Q: The target is an FMN-dependent dehydrogenase: MPSFRVIVSVGRLRPGVAAQSVETAAAEAAAELTVVEATGVDAVAGEARLTVRFLADGAEEALRIAEHTVAGVQRCAEVGRWQLTERVGGRWFRRA

The starting binder is a nanobody: EVQLVESGGGLVQTGGSLRLSCTASGSISNFKFMGWYRQVPGTQYELVAGILPGDRLVYEDSVKGRFTISRDNAKNTLYLQMNSLKPEDTGMYYCAGKTYSSPKQSWGQGTQVTVSS

Predicted structure:
């Protein structure tokens, strides 16, 4: 089953939200629709980036899962840009 | 709520083998997904192996050919056979599953696997 990754730029947290709970919310949102393989958070140029890796049967399904995941993050924080990538042959290719 | 209990972890030398077991409080035939996650020291956890609908198997790249996931529906047990173990396989291993009737994934408490050089 193909592996996909949604990468989300995370901005200001909503009042009362702990930073670590944003990653949990994203993972839980994705898990409602599919199998989550892994999550991660890093900082790039001072911008927090949240990654959720998951399984899907194609890019169309993966896009729906990614949008649902982003909606989960949006309930906890401002969301900047996000992208969807697919793992092919050990490399990641942008799909949206 | 379905409860999952892992066992079979321990200390083993490089090149050795372990078999992890995960016993469910209910029928595992009701799970659309069952799998094993691991958390190595200093990292976030990740999926090691899973059984998906239609008995499709998935494995993390680093364990392919060394680990085998299987299940026994009569015993309500999920297994992970771990061969040719390496020090980088050291970590806490968790059983997880999601039934057709619930969107929430259930998790076990974990079993420690330690691979010495």
């Amino acid at each position: 089953m193909p592996s996909f990754r949604v990468i989300v730029s995370v901005g200001r947290l909503r009042p009362g939200v702990a930073a670590q709970s944003v990653e949990t919310a994203a993972a839980e949102a994705a898990a409602e629709l599919t199998v989550v393989e892994a999550t991660g958070v890093d900082a790039v140029a001072g911008e927090a980036r949240l990654t959720v890796r998951f399984l899907a049967d194609g890019a169309e399904e993966a896009l729906r899962i990614a949008e649902h995941t982003v909606a989960g993050v949006q309930r906890c924080a401002e969301v900047g840009r996000w992208q969807l990538t697919e793992r092919v042959g050990g490399r990641w290719f942008r799909r949206a | 709520e379905v409860q999952l209990v892992e066992s079979g972890g321990g200390l083993v030398q490089t090149g050795g083998s372990l078999r992890l077991s995960c016993t469910a409080s209910g029928s595992i035939s009701n799970f659309k997904f069952m799998g094993w996650y691991r958390q190595v020291p200093g990292t976030q956890y990740e999926l090691v192996a899973g059984i998906l609908p239609g008995d499709r198997l998935v494995y993390e790249d680093s364990v392919k050919g060394r680990f085998t996931i299987s299940r026994d529906n009569a015993k309500n047990t999920l297994y992970l056979q771990m061969n040719s173990l390496k020090p980088e396989d050291t970590g806490m291993y968790y059983c997880a599953g999601k039934t057709y009737s619930s969107p929430k994934q259930s998790w076990g408490q974990g079993t420690q696997v330690t691979v010495s050089s």

How does it sit?

A: The structures are modeled, so every effect on binding is a prediction rather than a measurement. Numbering runs sequentially along each chain. In the binder's framework, Tyr37 and Leu47 hydrogen-bond to the backbone of target strand residues Val36 and Glu37. Gln44 meets target Glu23, Val58 meets target Leu55, and Asp61 forms a salt bridge with target Arg87.

In the binder's loops, Phe33 rests on target Val35, Leu52 lies against target Met1 and Leu55, Arg56 pairs with target Asp57, and Lys98 hydrogen-bonds to the backbone of target Ala31 and Thr34. This is the template, the design each swap is made on until something betters it.

Q: Would isoleucine in place of Arg56 be a step backward for this binder?

A: Yes, predicted binding worsens sharply. This CDR2 position loses its salt bridge to target Asp57, and uncharged isoleucine finds no lasting contact.

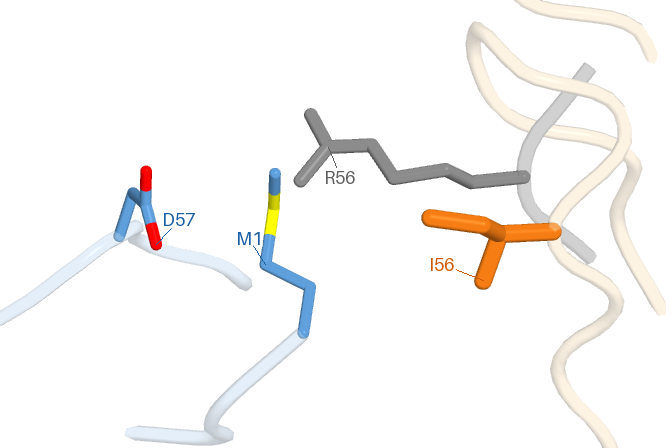
Isoleucine (orange) in place of binder Arg56 (gray), with target Met1 and Asp57 (blue). Dashes in these pictures mark polar contacts in a single prediction; the text follows the consensus of the predictions, so the two can differ.

Q: Is glutamine in place of Arg56, with alanine in place of Val58, bad news?

A: Yes, very bad news for predicted binding. The salt bridge goes, glutamine only grazes target Met1, and alanine scarcely reaches target Leu55.

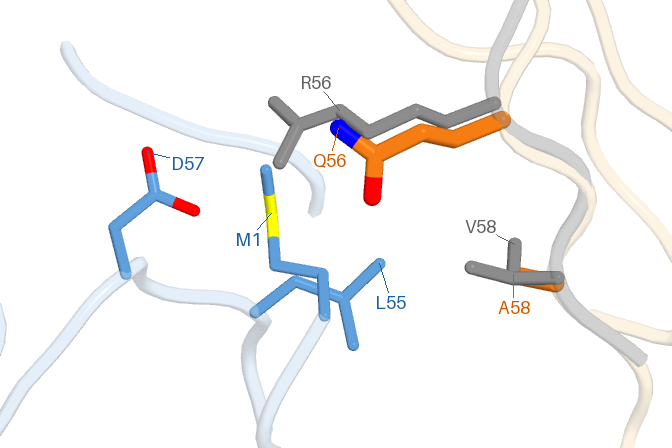
Glutamine and alanine in place of binder Arg56 and Val58, with target Met1, Leu55 and Asp57.

Q: Tell me what isoleucine in place of Phe33 does to affinity.

A: It lowers predicted affinity greatly. Either side chain at this CDR1 position contacts target Val35, so the contacts don't explain it. A flat aromatic face may suit that loop better.

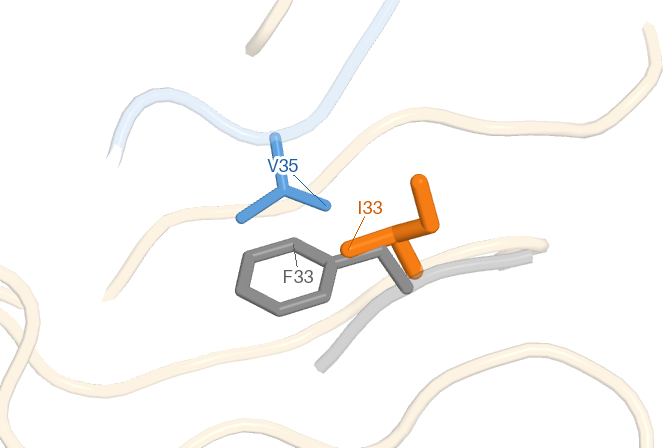
Isoleucine in place of binder Phe33, with target Val35.

Q: Would glycine in place of Lys98 be a setback?

A: Yes, modeled binding is far weaker. Without a side chain, this CDR3 position cannot reach the backbone of target Ala31 and Thr34, where a helix gives way to a loop.

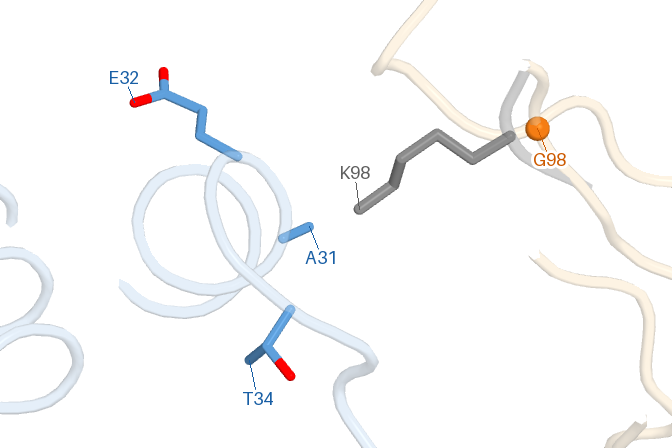
Glycine in place of binder Lys98, with target Ala31, Glu32 and Thr34.

Q: Is tryptophan in place of Phe33, with glycine in place of Leu52, bad news?

A: Yes, predicted binding suffers badly. The original residues cover target Val35, Met1 and Leu55, but the variant cannot be placed reliably, and neither swap can be blamed alone.

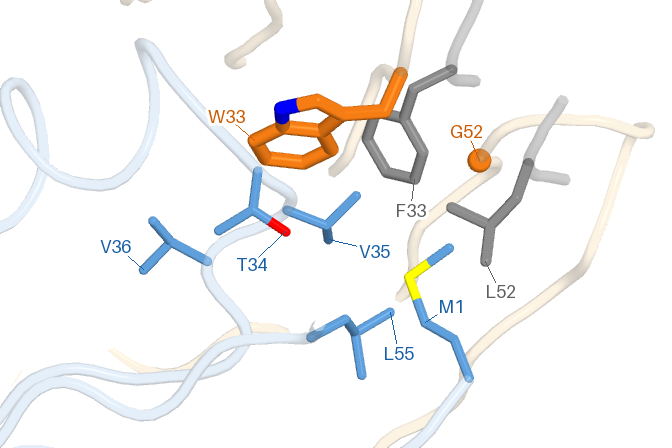
Tryptophan and glycine in place of binder Phe33 and Leu52, with target Met1, Val35 and Leu55.

Q: Tell me what alanine in place of Val58 does alongside arginine in place of Lys104.

A: The pair leaves expected affinity about unchanged. Contact with target Leu55 thins, and neither lysine nor arginine at CDR3 position 104 steadily engages the target. The template stays.

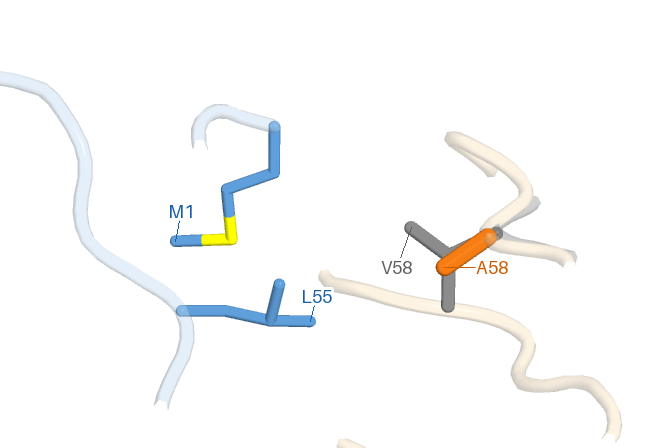
Alanine in place of binder Val58, with target Met1 and Leu55.

Q: Would glutamine in place of Arg56, by itself, be a step backward?

A: Yes, computed binding worsens. Glutamine settles against target Met1, which apparently cannot make up for the lost charge pairing with target Asp57.

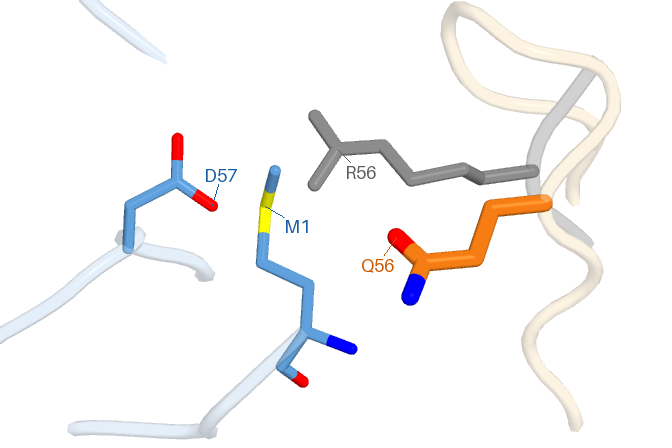
Glutamine in place of binder Arg56, with target Met1 and Asp57.

Q: Is glutamine in place of Lys98 bad news for binding?

A: Yes, it is predicted to be. Glutamine keeps the hydrogen bond to target Ala31 but drops the one to Thr34. Binder Leu52 also loses its hold on target Met1 and Leu55.

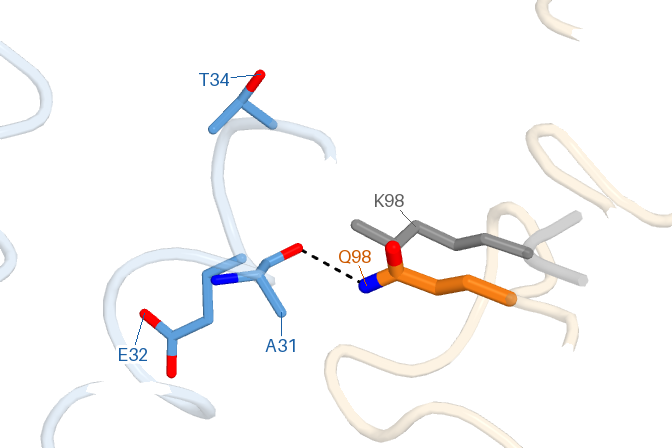
Glutamine in place of binder Lys98, with target Ala31, Glu32 and Thr34.

Q: Tell me what proline in place of Leu52 does alongside leucine in place of Pro103.

A: Together they lower predicted affinity steeply. In the template, Leu52 leans on target Met1 and Leu55, while Pro103 just brushes target Ala31 and Glu32. The variant's position is too uncertain to show what changes.

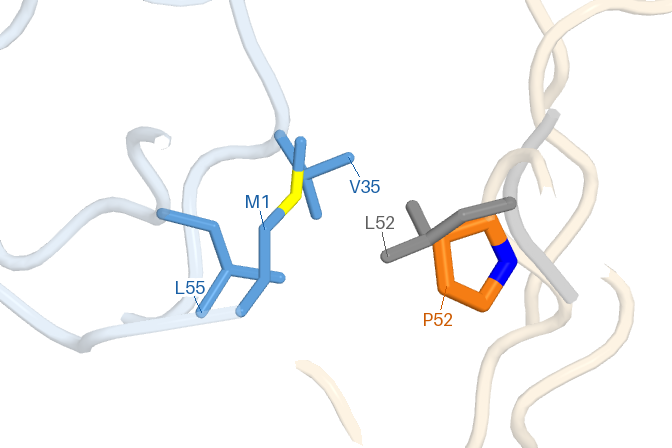
Proline in place of binder Leu52, with target Met1, Val35 and Leu55.

Q: Would leucine in place of Phe33, with lysine in place of Arg56, set the binder back?

A: Yes, expected binding is much worse, and no dependable arrangement emerges. Losing the ring on target Val35 or arginine's reach toward target Asp57 could be responsible, but this step cannot separate them.

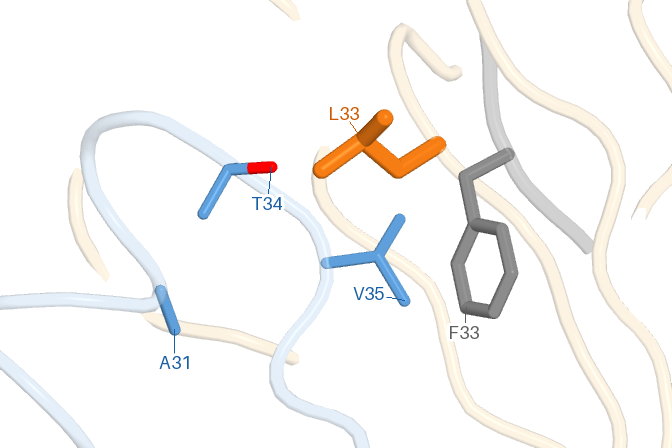
Leucine in place of binder Phe33, with target Ala31, Thr34 and Val35.

Q: Is alanine in place of Val58, alone, bad news?

A: No, neither good nor bad for predicted binding. Most contact with target Leu55 goes, suggesting valine contributes little here. Yet the same swap deepens the loss when paired with binder Gln56, so that tolerance may depend on Arg56.

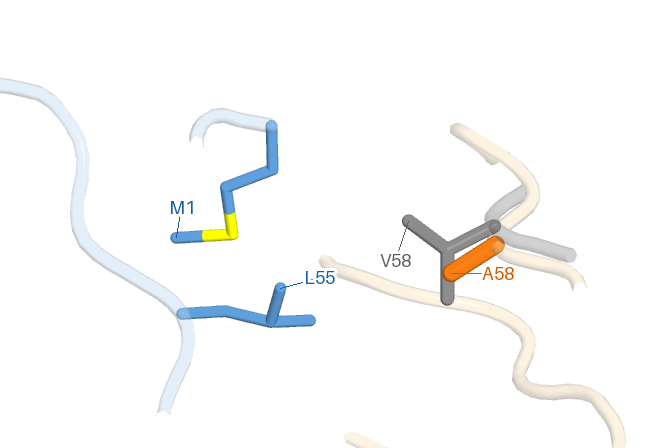
Alanine in place of binder Val58, with target Met1 and Leu55.

Q: Tell me what isoleucine in place of Val58 does.

A: It lowers modeled affinity. Though larger than valine, isoleucine only skims target Leu55. Alanine does likewise without penalty, so the contacts leave this unexplained.

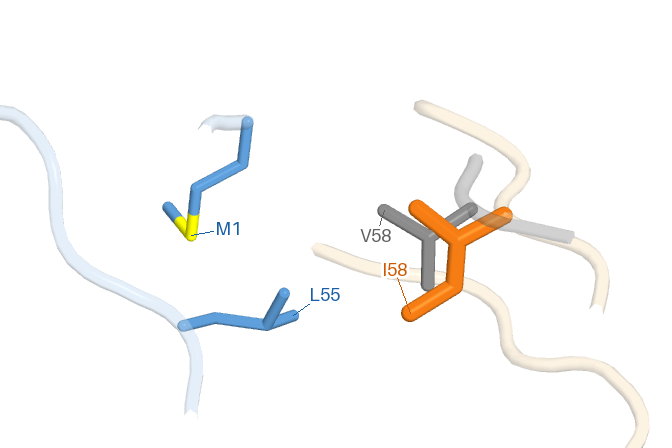
Isoleucine in place of binder Val58, with target Met1 and Leu55.

Q: Would lysine in place of Arg56, with glutamine in place of Lys98, be a step backward?

A: Yes, a large one in predicted binding. Lysine keeps the positive charge but not the bridge to target Asp57, and glutamine bonds to target Ala31 without Thr34. Binder Leu52 gains contact with target Val35, apparently too little to compensate.

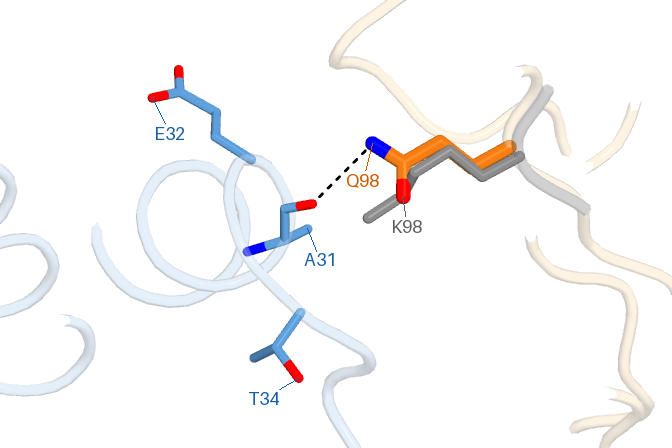
Glutamine in place of binder Lys98, with target Ala31, Glu32 and Thr34.

Q: Is tryptophan in place of Arg56, with threonine in place of Lys98, bad news?

A: Yes, computed binding is far poorer. Both swaps remove charged side chains, which in the template reach target Asp57, Ala31 and Thr34. That may be the cause, but the variant has no trustworthy placement to check.

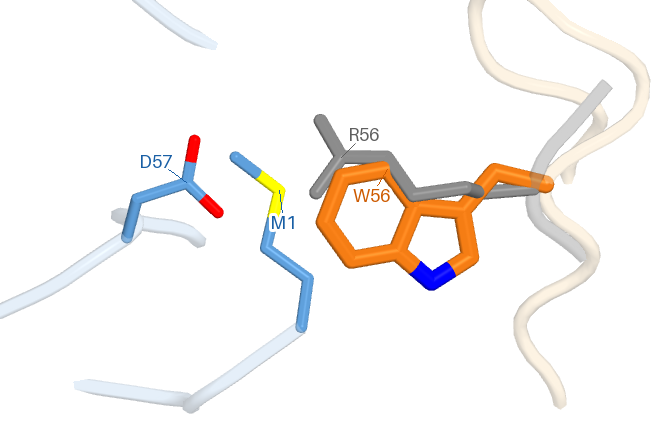
Tryptophan in place of binder Arg56, overlaid on the template's pose, with target Met1 and Asp57.

Q: Tell me what valine in place of Leu52 does to affinity.

A: It raises predicted affinity. The shorter CDR2 side chain stays against target Met1 and lets go of target Leu55. It may fit more comfortably, though the contacts alone don't explain the gain. Val52 joins the template.

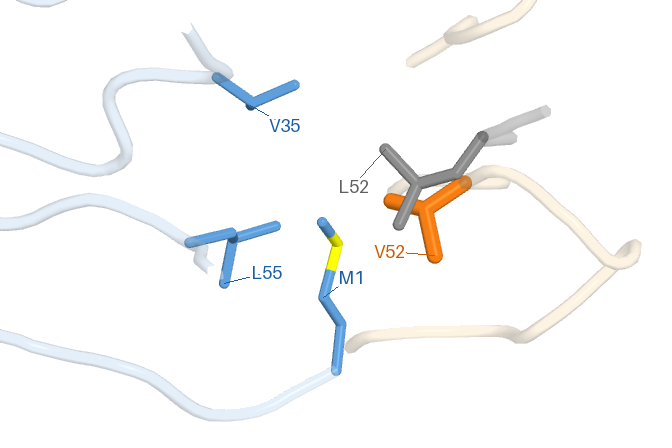
Valine in place of binder Leu52, with target Met1, Val35 and Leu55.

Q: Would tryptophan in place of both Phe33 and Val58 be a step backward?

A: No, a step forward for predicted binding, and both join the template. Trp33 keeps an aromatic ring on target Val35. With Val52 present, Val58 only grazes target Met1 and Leu55, whereas the broader Trp58 lies against target Glu37 and Leu55.

Elsewhere, binder Val52 gains target Val35, and binder Pro53 gains target Met1. Binder Lys98 trades its hydrogen bonds for contact with target Glu32. Fuller packing plausibly explains the gain, but neither tryptophan earns the credit alone.

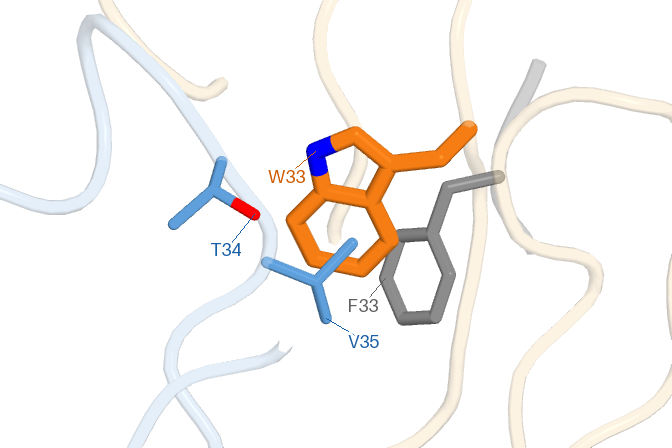
Tryptophan in place of binder Phe33, with target Thr34 and Val35.

Q: Where does that leave the design?

A: The best design carries Trp33, Val52 and Trp58, and is predicted to bind far better than the start, with a confidently modeled interface: EVQLVESGGGLVQTGGSLRLSCTASGSISNFKWMGWYRQVPGTQYELVAGIVPGDRLWYEDSVKGRFTISRDNAKNTLYLQMNSLKPEDTGMYYCAGKTYSSPKQSWGQGTQVTVSS

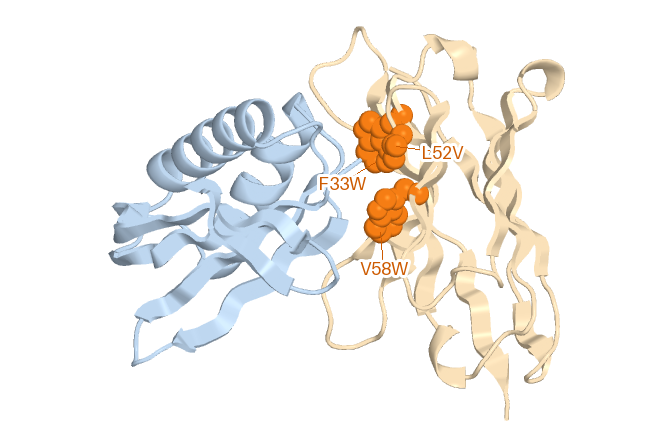
The final complex, with the target pale blue, the binder pale orange and the changed side chains as orange spheres.

Q: What does this target want from a binder?

A: The predictions favor hydrophobic cover over target Met1, Val35 and Leu55: an aromatic ring at binder position 33, compact valine at 52, and tryptophan at 58, at least alongside Trp33. They favor arginine at 56, facing target Asp57, and lysine at 98, although its hydrogen bonds do not persist. Binder Tyr37, Gln44, Leu47 and Asp61 keep their framework contacts, but no swap tests them.

The predictions argue against replacing binder Arg56 with a neutral residue, putting glycine or glutamine at 98, and using isoleucine at 33 or 58. Lysine at 56 and glycine or proline at 52 also look risky, though they appear only in paired swaps.